Target, small ribosomal subunit protein eS24 from Thermoprotei: MWEGRNLSELEVAKVKAIKSATLPNGAPLHIVKERDNKLVKRLEIEGVVVHIGKGTPARSDVIKTLSKLYNKSEELIVVKSILSEYGVGISKIKAHIYDSIERLKAFEPEYILKRHVR

Starting design, an 80-residue minibinder: SEEESAEELMKRFIRAMIEMFAEEEERFRRENGGKSDEEFQAFMSEYYSAAMVKMVIAEDNGDLEVMREVLEAMERARRR

In silico complex, binder last:
């Protein structure tokens, strides 16, 4: 069994991802913030993709991954932004996951709806 | 004030993370003779993901002290 450098050094802060998954290209996706917006029946999430040596993650790959991670149809998932941070293969994502398509269409602006029409 | 900004701390952290990955990859290959590196990739992905999550949360909170702590811990891990 291979053992890397000592991971115990990272125990200096007691925070961790809420959920994690792997994108189709093997890059990890970590959910770092969830806000359950009960007024509009959507989950608002923020995540980090670590894709060093790989390209910025495609919206469709993020949607597929979130669909599996949250057990929600891809049509209920809207990716608001994917922003490369610091120019080095790390991206922040923001997404909304709805309970119904009716709420998604009611609360998302038209340009987002057009971007996500499949 | 002469202390590093959150942006400067994050940039240093990202560089350290990339350099550490390269150092560990070289060490792994030297010790394993080109065998499958699935265990290596899983370890590094978990290590770097954990560290990056802490930095992103700390940056979001404006908590420069935690950002410094994570960066210093990574630098210590790189050398010993």
């Amino acid at each position: 069994m291979w053992e890397g450098r000592n991971l115990s050094e990272l125990e200096v802060a007691k925070v961790k991802a809420i959920k994690s998954a792997t994108l189709p290209n093997g890059a990890p996706l970590h959910i770092v913030k969830e806000r359950d917006n009960k007024l509009v029946k959507r989950l608002e999430i923020e995540g980090v993709v670590v894709h060093i040596g790989k390209g910025t993650p495609a919206r469709s790959d993020v949607i597929k991954t979130l669909s599996k991670l949250y057990n929600k149809s891809e049509e209920l998932i809207v990716v608001k932004s994917i922003l490369s941070e610091y120019g080095v293969g790390i991206s922040k994502i923001k997404a909304h996951i709805y309970d119904s398509i009716e709420r998604l269409k009611a609360f998302e602006p038209e340009y987002i709806l057009k971007r996500h029409v499949r | 004030s002469e202390e590093e900004s959150a942006e400067e701390l994050m940039k240093r952290f990202i560089r350290a993370m990339i350099e550490m990955f390269a150092e560990e990859e070289e060490r792994f290959r030297r010790e394993n003779g080109g065998k499958s590196d699935e265990e290596f990739q899983a370890f590094m992905s978990e290590y770097y993901s954990a560290a990056m999550v802490k930095m992103v949360i700390a940056e979001d909170n404006g908590d420069l002290e935690v950002m410094r702590e994570v960066l210093e811990a990574m630098e210590r891990a790189r050398r010993r």

The site is a stretch of the target's strands and loops, with a short helix beside them. The binder's second helix lies across the target's Val15, His30 and Val48. Its first helix reaches the target's Tyr86, Val88 and Ile90, and its third meets the target's Glu9.

All structures and outcomes here are computed, and none has been measured. Each variant is compared with the working design, the best one so far.

## Variant 1: position 59

We try glutamine in place of the binder's Glu59, which hydrogen-bonds to the target's Tyr86. Predicted binding holds steady, and we keep the starting design.

Gln59 only grazes the target's Lys92, and the binder's Ala73 leaves the target's Val12. The hydrogen bond seems dispensable in this setting.

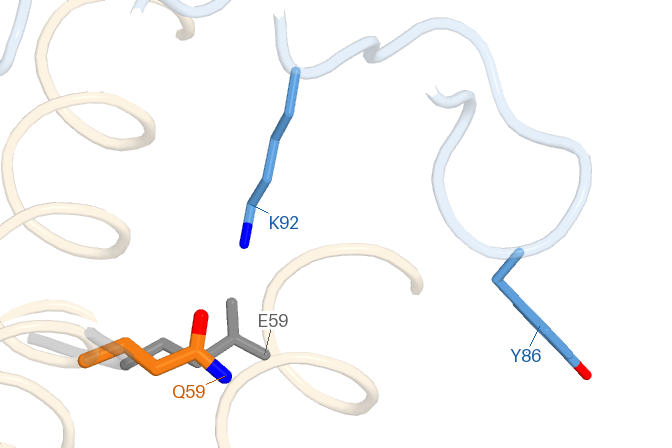
Glutamine in place of Glu59 near the target's Tyr86 and Lys92, with the old side chain gray, the new one orange and target residues blue. The close-ups each come from a single predicted structure, whose polar contacts are dashed; the text counts only contacts that most of the models share.

## Variant 2: positions 24, 57, 76 and 78

The binder takes phenylalanine in place of both Glu24 and Ile57, alanine in place of Arg76, and isoleucine in place of Arg78. Glu24 and Arg76 form salt bridges with the target's Arg5 and Glu9, respectively. Ile57 touches the target's Val15, and Arg78 makes a backbone hydrogen bond to its Arg5.

Swapped into the working design, these mutations impair predicted binding. No reliable pose emerges. Losing the charge pairs may matter, but no mutation is isolated.

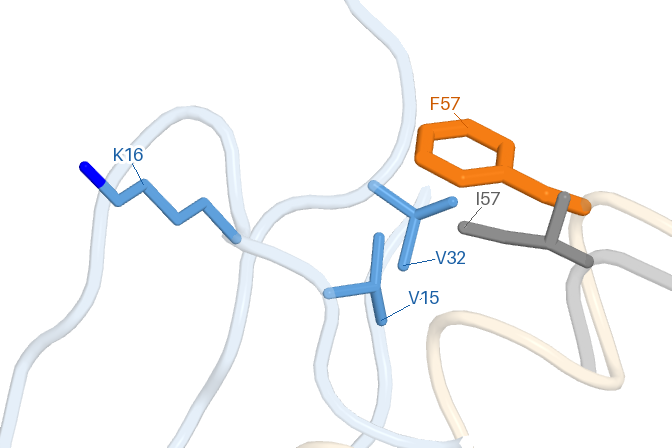
Phenylalanine in place of Ile57, with the target's Val15, Lys16 and Val32.

## Variant 3: position 49

The binder's Ser49 rests against the target's His30 and hydrogen-bonds to it. When you put threonine in its place, predicted affinity falls.

The model cannot place this variant confidently. Threonine keeps the hydroxyl, so its extra methyl group may crowd the site.

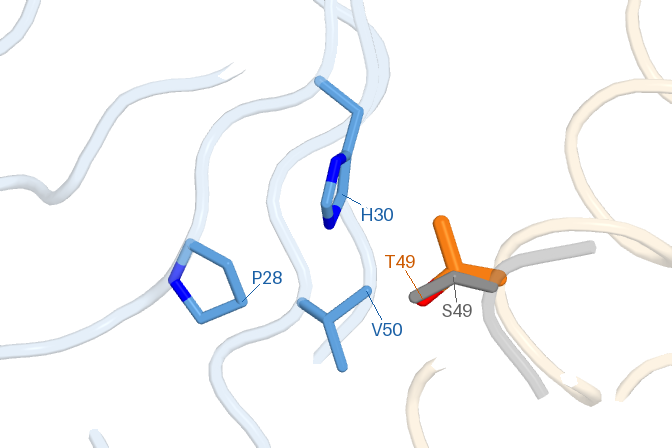
Threonine in place of Ser49, with the target's Pro28, His30 and Val50.

## Variant 4: position 56

The binder's Val56 sits against the target's Val48. If leucine is introduced in its place, binding is expected to weaken.

The pose becomes uncertain. Both residues are hydrophobic, so leucine's longer shape is the likely problem.

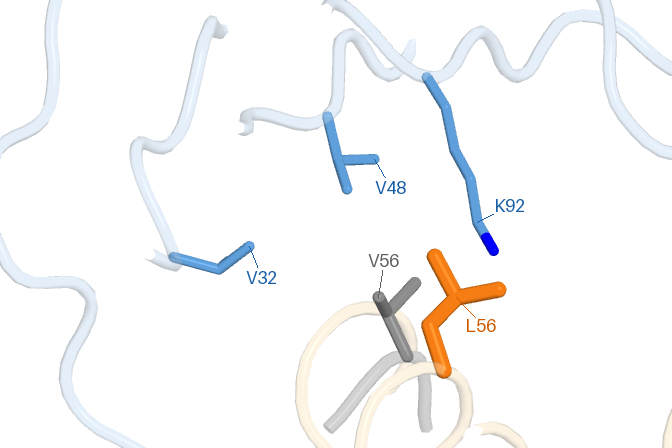
Leucine in place of Val56, with the target's Val32, Val48 and Lys92.

## Variant 5: positions 28, 47, 59 and 70

We try valine in place of the binder's Phe28, asparagine in place of Tyr47, glutamine in place of Glu59, and methionine in place of Val70. On the target, Phe28 touches Trp2, Tyr47 covers Leu7 and Leu10, Glu59 bonds to Tyr86, and Val70 brushes Val12.

Modelled binding drops, and no convincing pose remains. Gln59 is tolerated alone, which casts suspicion on the other mutations or their combination.

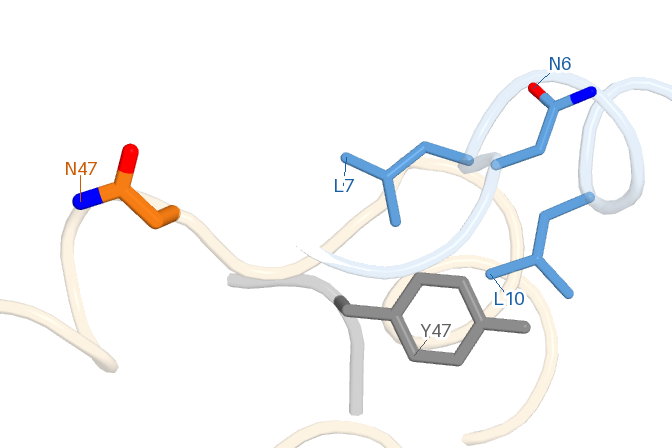
Asparagine in place of Tyr47, laid onto the earlier design's pose, with the target's Asn6, Leu7 and Leu10.

## Variant 6: position 47

Next comes lysine in place of the binder's Tyr47, the ring covering the target's Leu7 and Leu10. Swapped in, it boosts predicted binding, and this becomes the working design.

Lys47 only skims the target's Asn6 and Leu7, but the whole binder shifts. Its Met44 and Met52 gain the target's Ile52, its Gln41 gains the target's Gly53, and its Glu23 and Glu24 leave the target's Arg5. The benefit probably comes from this new seating. Removing the ring may not suffice, since the variant with asparagine fares worse.

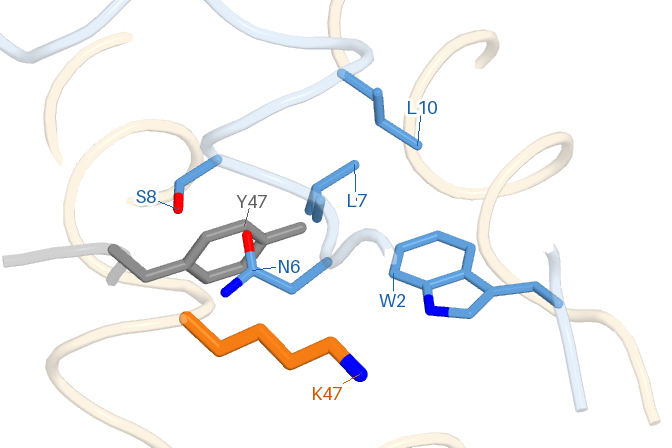
Lysine in place of Tyr47, with the target's Asn6, Leu7 and Leu10.

## Variant 7: positions 53, 56, 59 and 77

The binder takes arginine in place of Val53, threonine in place of Val56, lysine in place of Glu59, and tyrosine in place of Ala77. On the target, Val53 now touches Val15 and Val48, while Val56 meets Tyr86, Ile90 and Lys92. Glu59 bonds to Tyr86, and Ala77 touches Leu7.

When you put these in, predicted affinity falls sharply. There is no dependable pose. Plausibly, charged or polar groups are costly to bury where the valines sit, though the blame cannot be divided.

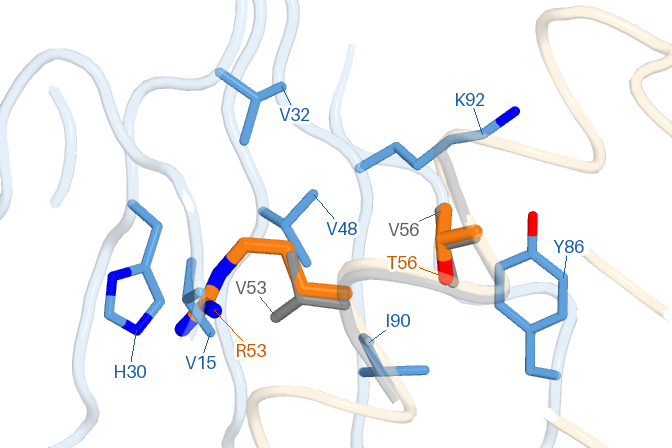
Arginine in place of Val53 and threonine in place of Val56, laid onto the earlier design's pose, with the target's Val15, Val48, Tyr86 and Ile90.

## Variant 8: positions 14, 31, 50 and 54

Consider phenylalanine in place of the binder's Ile14, valine in place of Glu31, glycine in place of Ala50, and serine in place of Lys54. Ile14 lies against the target's Tyr86 and Val88, and Ala50 lightly touches its loop from Val12 to Val15. The others have no consistent partner.

If these are introduced, binding is expected to weaken. The placement is unresolved. A bulky ring or a helix-loosening glycine could be responsible.

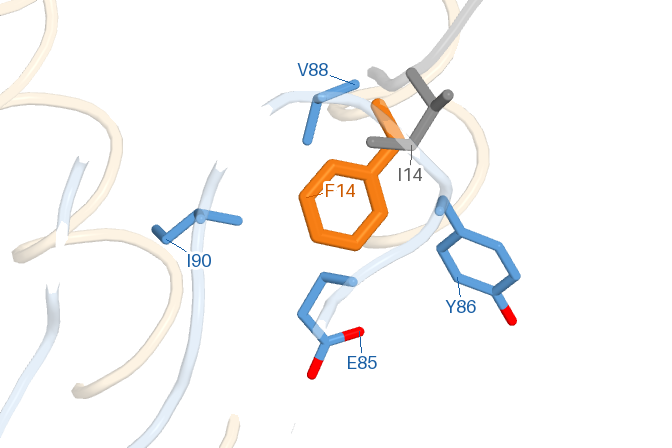
Phenylalanine in place of Ile14, with the target's Tyr86, Val88 and Ile90.

## Variant 9: positions 14, 45, 47 and 50

We try leucine in place of the binder's Ile14, proline in place of Ser45, arginine in place of Lys47, and glycine in place of Ala50. Ile14 and Ala50 sit as before. Ser45 grazes the target's Pro28, Val50 and Ile52, and Lys47 its Asn6 and Leu7.

Computed binding drops steeply, with no trustworthy pose. Proline and glycine both destabilize helices, so together they may disrupt the binder's second helix.

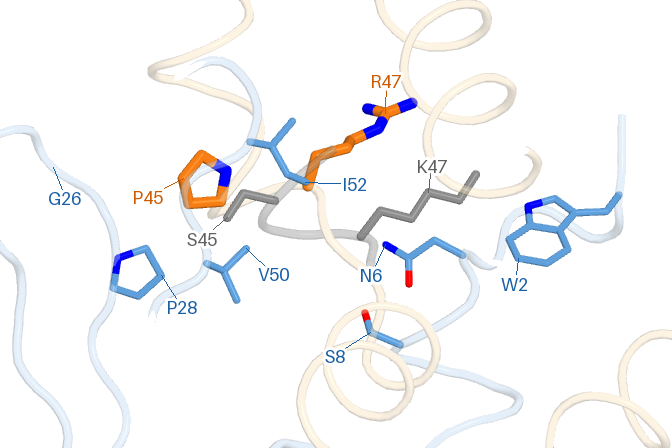
Arginine in place of Lys47 and proline in place of Ser45, laid onto the earlier design's pose, with the target's Asn6, Pro28, Val50 and Ile52.

## Variant 10: positions 31, 49, 54 and 80

The binder takes arginine in place of Glu31, histidine in place of Ser49, valine in place of Lys54, and glutamate in place of Arg80. Only Ser49 has regular contact, lightly touching the target's Val15, His30 and Val50.

Swapped in, the set impairs predicted binding. The model settles on no clear arrangement. As with threonine, position 49 may lack room, although histidine is not tested alone.

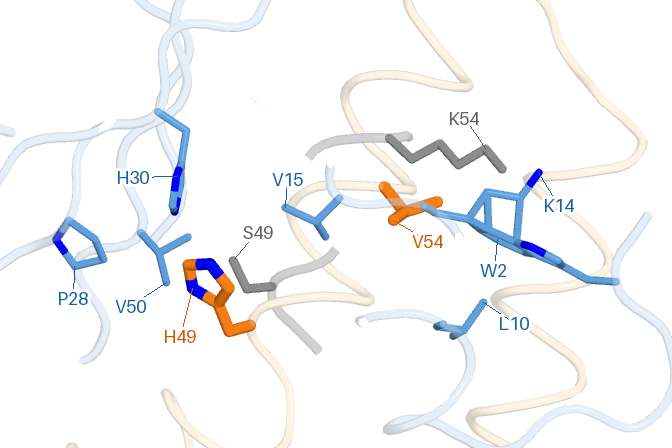
Histidine in place of Ser49 and valine in place of Lys54, with the target's Lys14, Val15, His30 and Val50.

## Variant 11: positions 18 and 73

Here we have arginine in place of the binder's Ile18, which touches the target's Val88, and methionine in place of Ala73, now without a stable partner. When you put both in, predicted affinity rises, and both are carried forward.

Arg18 still touches the target's Val88, while Met73 reaches its Val12. Methionine's length may fill a gap, but neither mutation earns separate credit.

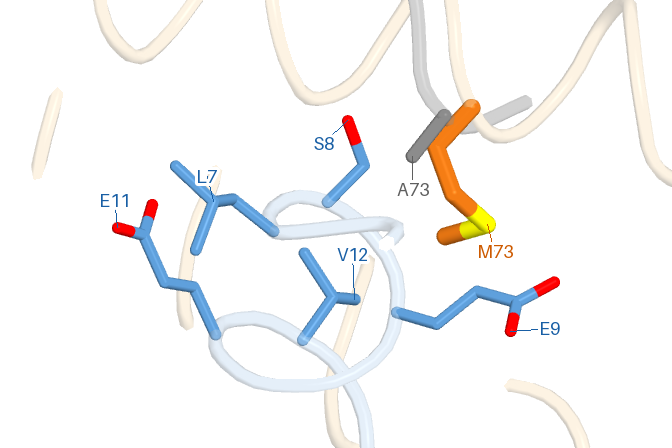
Methionine in place of Ala73, with the target's Glu9, Glu11 and Val12.

## Variant 12: positions 41, 45, 54 and 57

The binder takes asparagine in place of both Gln41 and Lys54, threonine in place of Ser45, and valine in place of Ile57. Gln41 and Lys54 hydrogen-bond to the target's backbone at Gly53 and Glu11, respectively. Ser45 skims the target's Pro28, Val50 and Ile52, and Ile57 meets its Val32.

If these are introduced, binding is expected to improve, so all enter the working design. Asn41 meets the target's Ile52, Thr45 rests on its Pro28, Asn54 bonds to its Lys14 backbone, and Val57 retains its Val32. The binder's Arg18 leaves the target's Val88. Together, these compact side chains may let the helix fit more snugly.

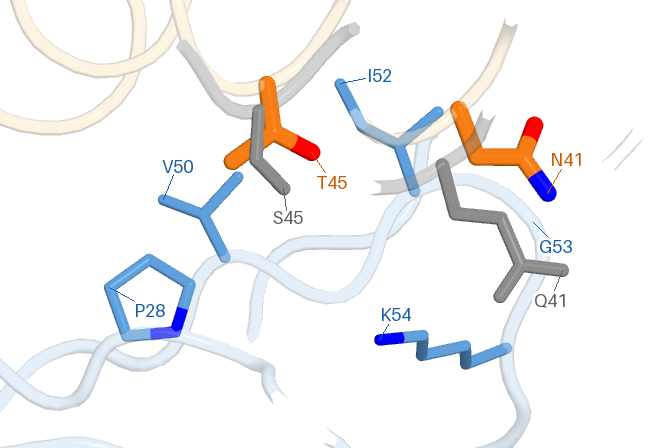
Asparagine in place of Gln41 and threonine in place of Ser45, with the target's Pro28, Ile52 and Gly53.

## Variant 13: position 56

We try alanine in place of the binder's Val56, which nestles against the target's Tyr86, Ile90 and Lys92. Modelled binding drops.

Ala56 touches the target's Val48 instead, and the binder's Ala50 loses the target's Val15. The binder's Glu59 pairs with the target's Lys92 but also nears its like-charged Glu85. Since leucine also fares worse, valine's intermediate size appears to suit this spot.

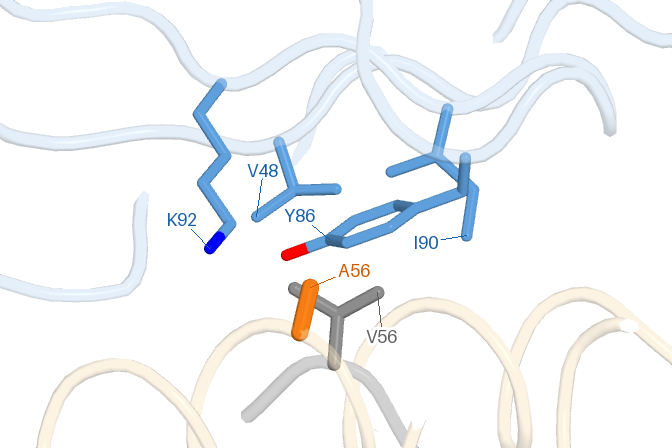
Alanine in place of Val56, with the target's Val48, Tyr86, Ile90 and Lys92.

## Variant 14: position 52

Next is leucine in place of the binder's Met52, which spans the target's Val50, Ile52, Val88 and Ile90. Swapped in, it boosts predicted binding and joins the working design.

Leu52 keeps only the target's Ile52, while the binder's Thr45 gains the target's Val50. A less flexible side chain may fit better despite touching less.

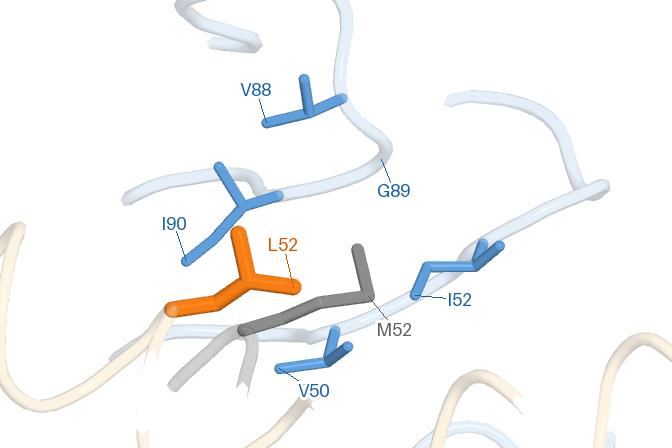
Leucine in place of Met52, with the target's Val50, Ile52, Val88 and Ile90.

## Variant 15: position 35

The binder's Lys35 lies in a loop with no lasting target contact. When you put glutamate in its place, predicted affinity falls.

Glu35 has no steady partner either, yet the pose shifts. The binder's Ala50 loses the target's Ala13 and Lys14, and its Tyr48 trades the target's Leu10 for Leu7. Its Ser49 and Leu52 gain the target's Val50 and Ile90, respectively. Local contacts do not explain why this charge reversal matters.

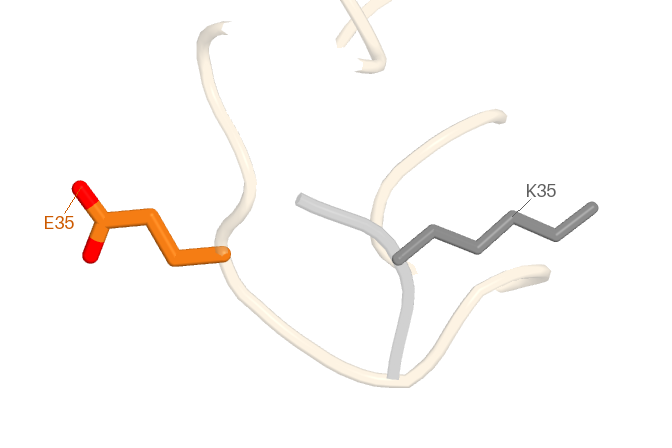
Glutamate in place of Lys35, with the old binder laid onto the new pose and no target residue close enough to draw.

## Variant 16: position 14

The binder's Ile14 lies against the target's Tyr86 and Val88. If valine is introduced in its place, binding is expected to stay about the same, so isoleucine remains.

Val14 touches only the target's Tyr86, suggesting that the reach to Val88 adds little.

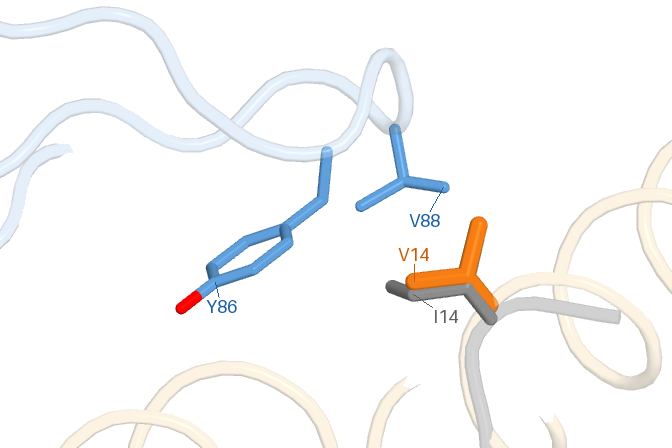
Valine in place of Ile14, with the target's Tyr86 and Val88.

## Variant 17: positions 14, 44, 47 and 50

We try leucine in place of both the binder's Ile14 and Ala50, glycine in place of Met44, and arginine in place of Lys47. On the target, Ile14 touches Tyr86 and Val88, Met44 touches Ile52, Lys47 touches Glu11, and Ala50 lies against Ala13, Lys14 and Val15.

Predicted binding drops sharply. Leu14 keeps its partners, and Arg47 gains a salt bridge with the target's Glu11. However, Gly44 scarcely reaches the target's Ile52, the binder's Leu52 loses it, and Leu50 sits on the target's Glu11 instead of the loop. Lost hydrophobic packing probably outweighs the new charge pair.

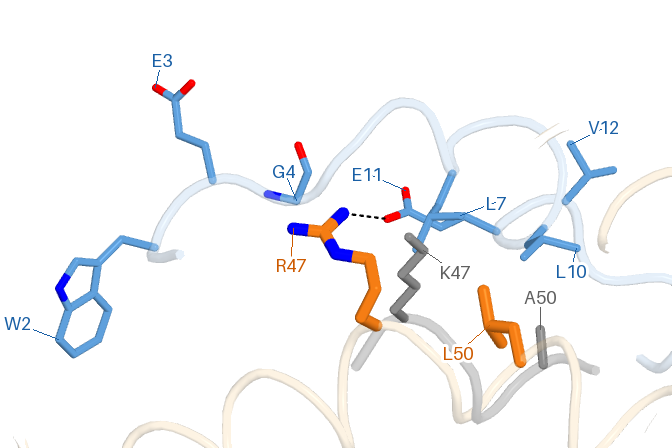
Arginine in place of Lys47 and leucine in place of Ala50, with the target's Gly4, Leu7 and Glu11.

## The resulting design

Variant 14 is the best overall, with a confidently modelled interface and far better predicted binding than the start. It carries Arg18, Asn41, Thr45, Lys47, Leu52, Asn54, Val57 and Met73.

Its sequence: SEEESAEELMKRFIRAMREMFAEEEERFRRENGGKSDEEFNAFMTEKYSAALVNMVVAEDNGDLEVMREVLEMMERARRR

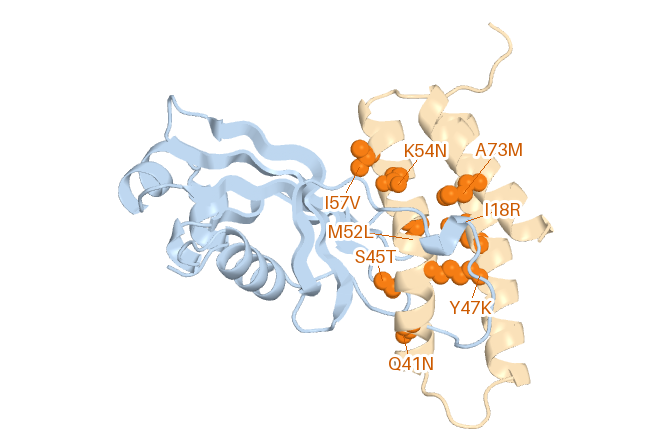
The final complex, with the target pale blue, the binder pale orange and side chains that differ from the start as orange spheres.

The predictions favor a closely fitted second helix. The binder's Asn41, Met44 and Leu52 gather around the target's Ile52, with Thr45 on its Pro28 and Val50. Valines at binder positions 53, 56 and 57 cover the hydrophobic surface formed by the target's Val15, Val32, Val48, Tyr86 and Ile90. Small residues suit binder positions 49 and 50, and Asn54 offers hydrogen bonds to the target's backbone at Lys14 and Lys16. Lysine is preferred over tyrosine at binder position 47.

On the flanks, the binder's Met10 and Ile14 meet the target's Tyr86, its Phe21 meets the target's Ile52 and Val88, and its Tyr48, Met73 and Ala77 meet the target's Leu10. Salt bridges join the binder's Asp60 and Arg76 to the target's Lys92 and Glu9, respectively.

The predictions disfavor resizing the binder's Val56, enlarging its Ser49 or reversing the charge of its Lys35. Less certainly, because the evidence comes from combined mutations, they argue against glycine or proline in the second helix and against polar or charged replacements for its central valines.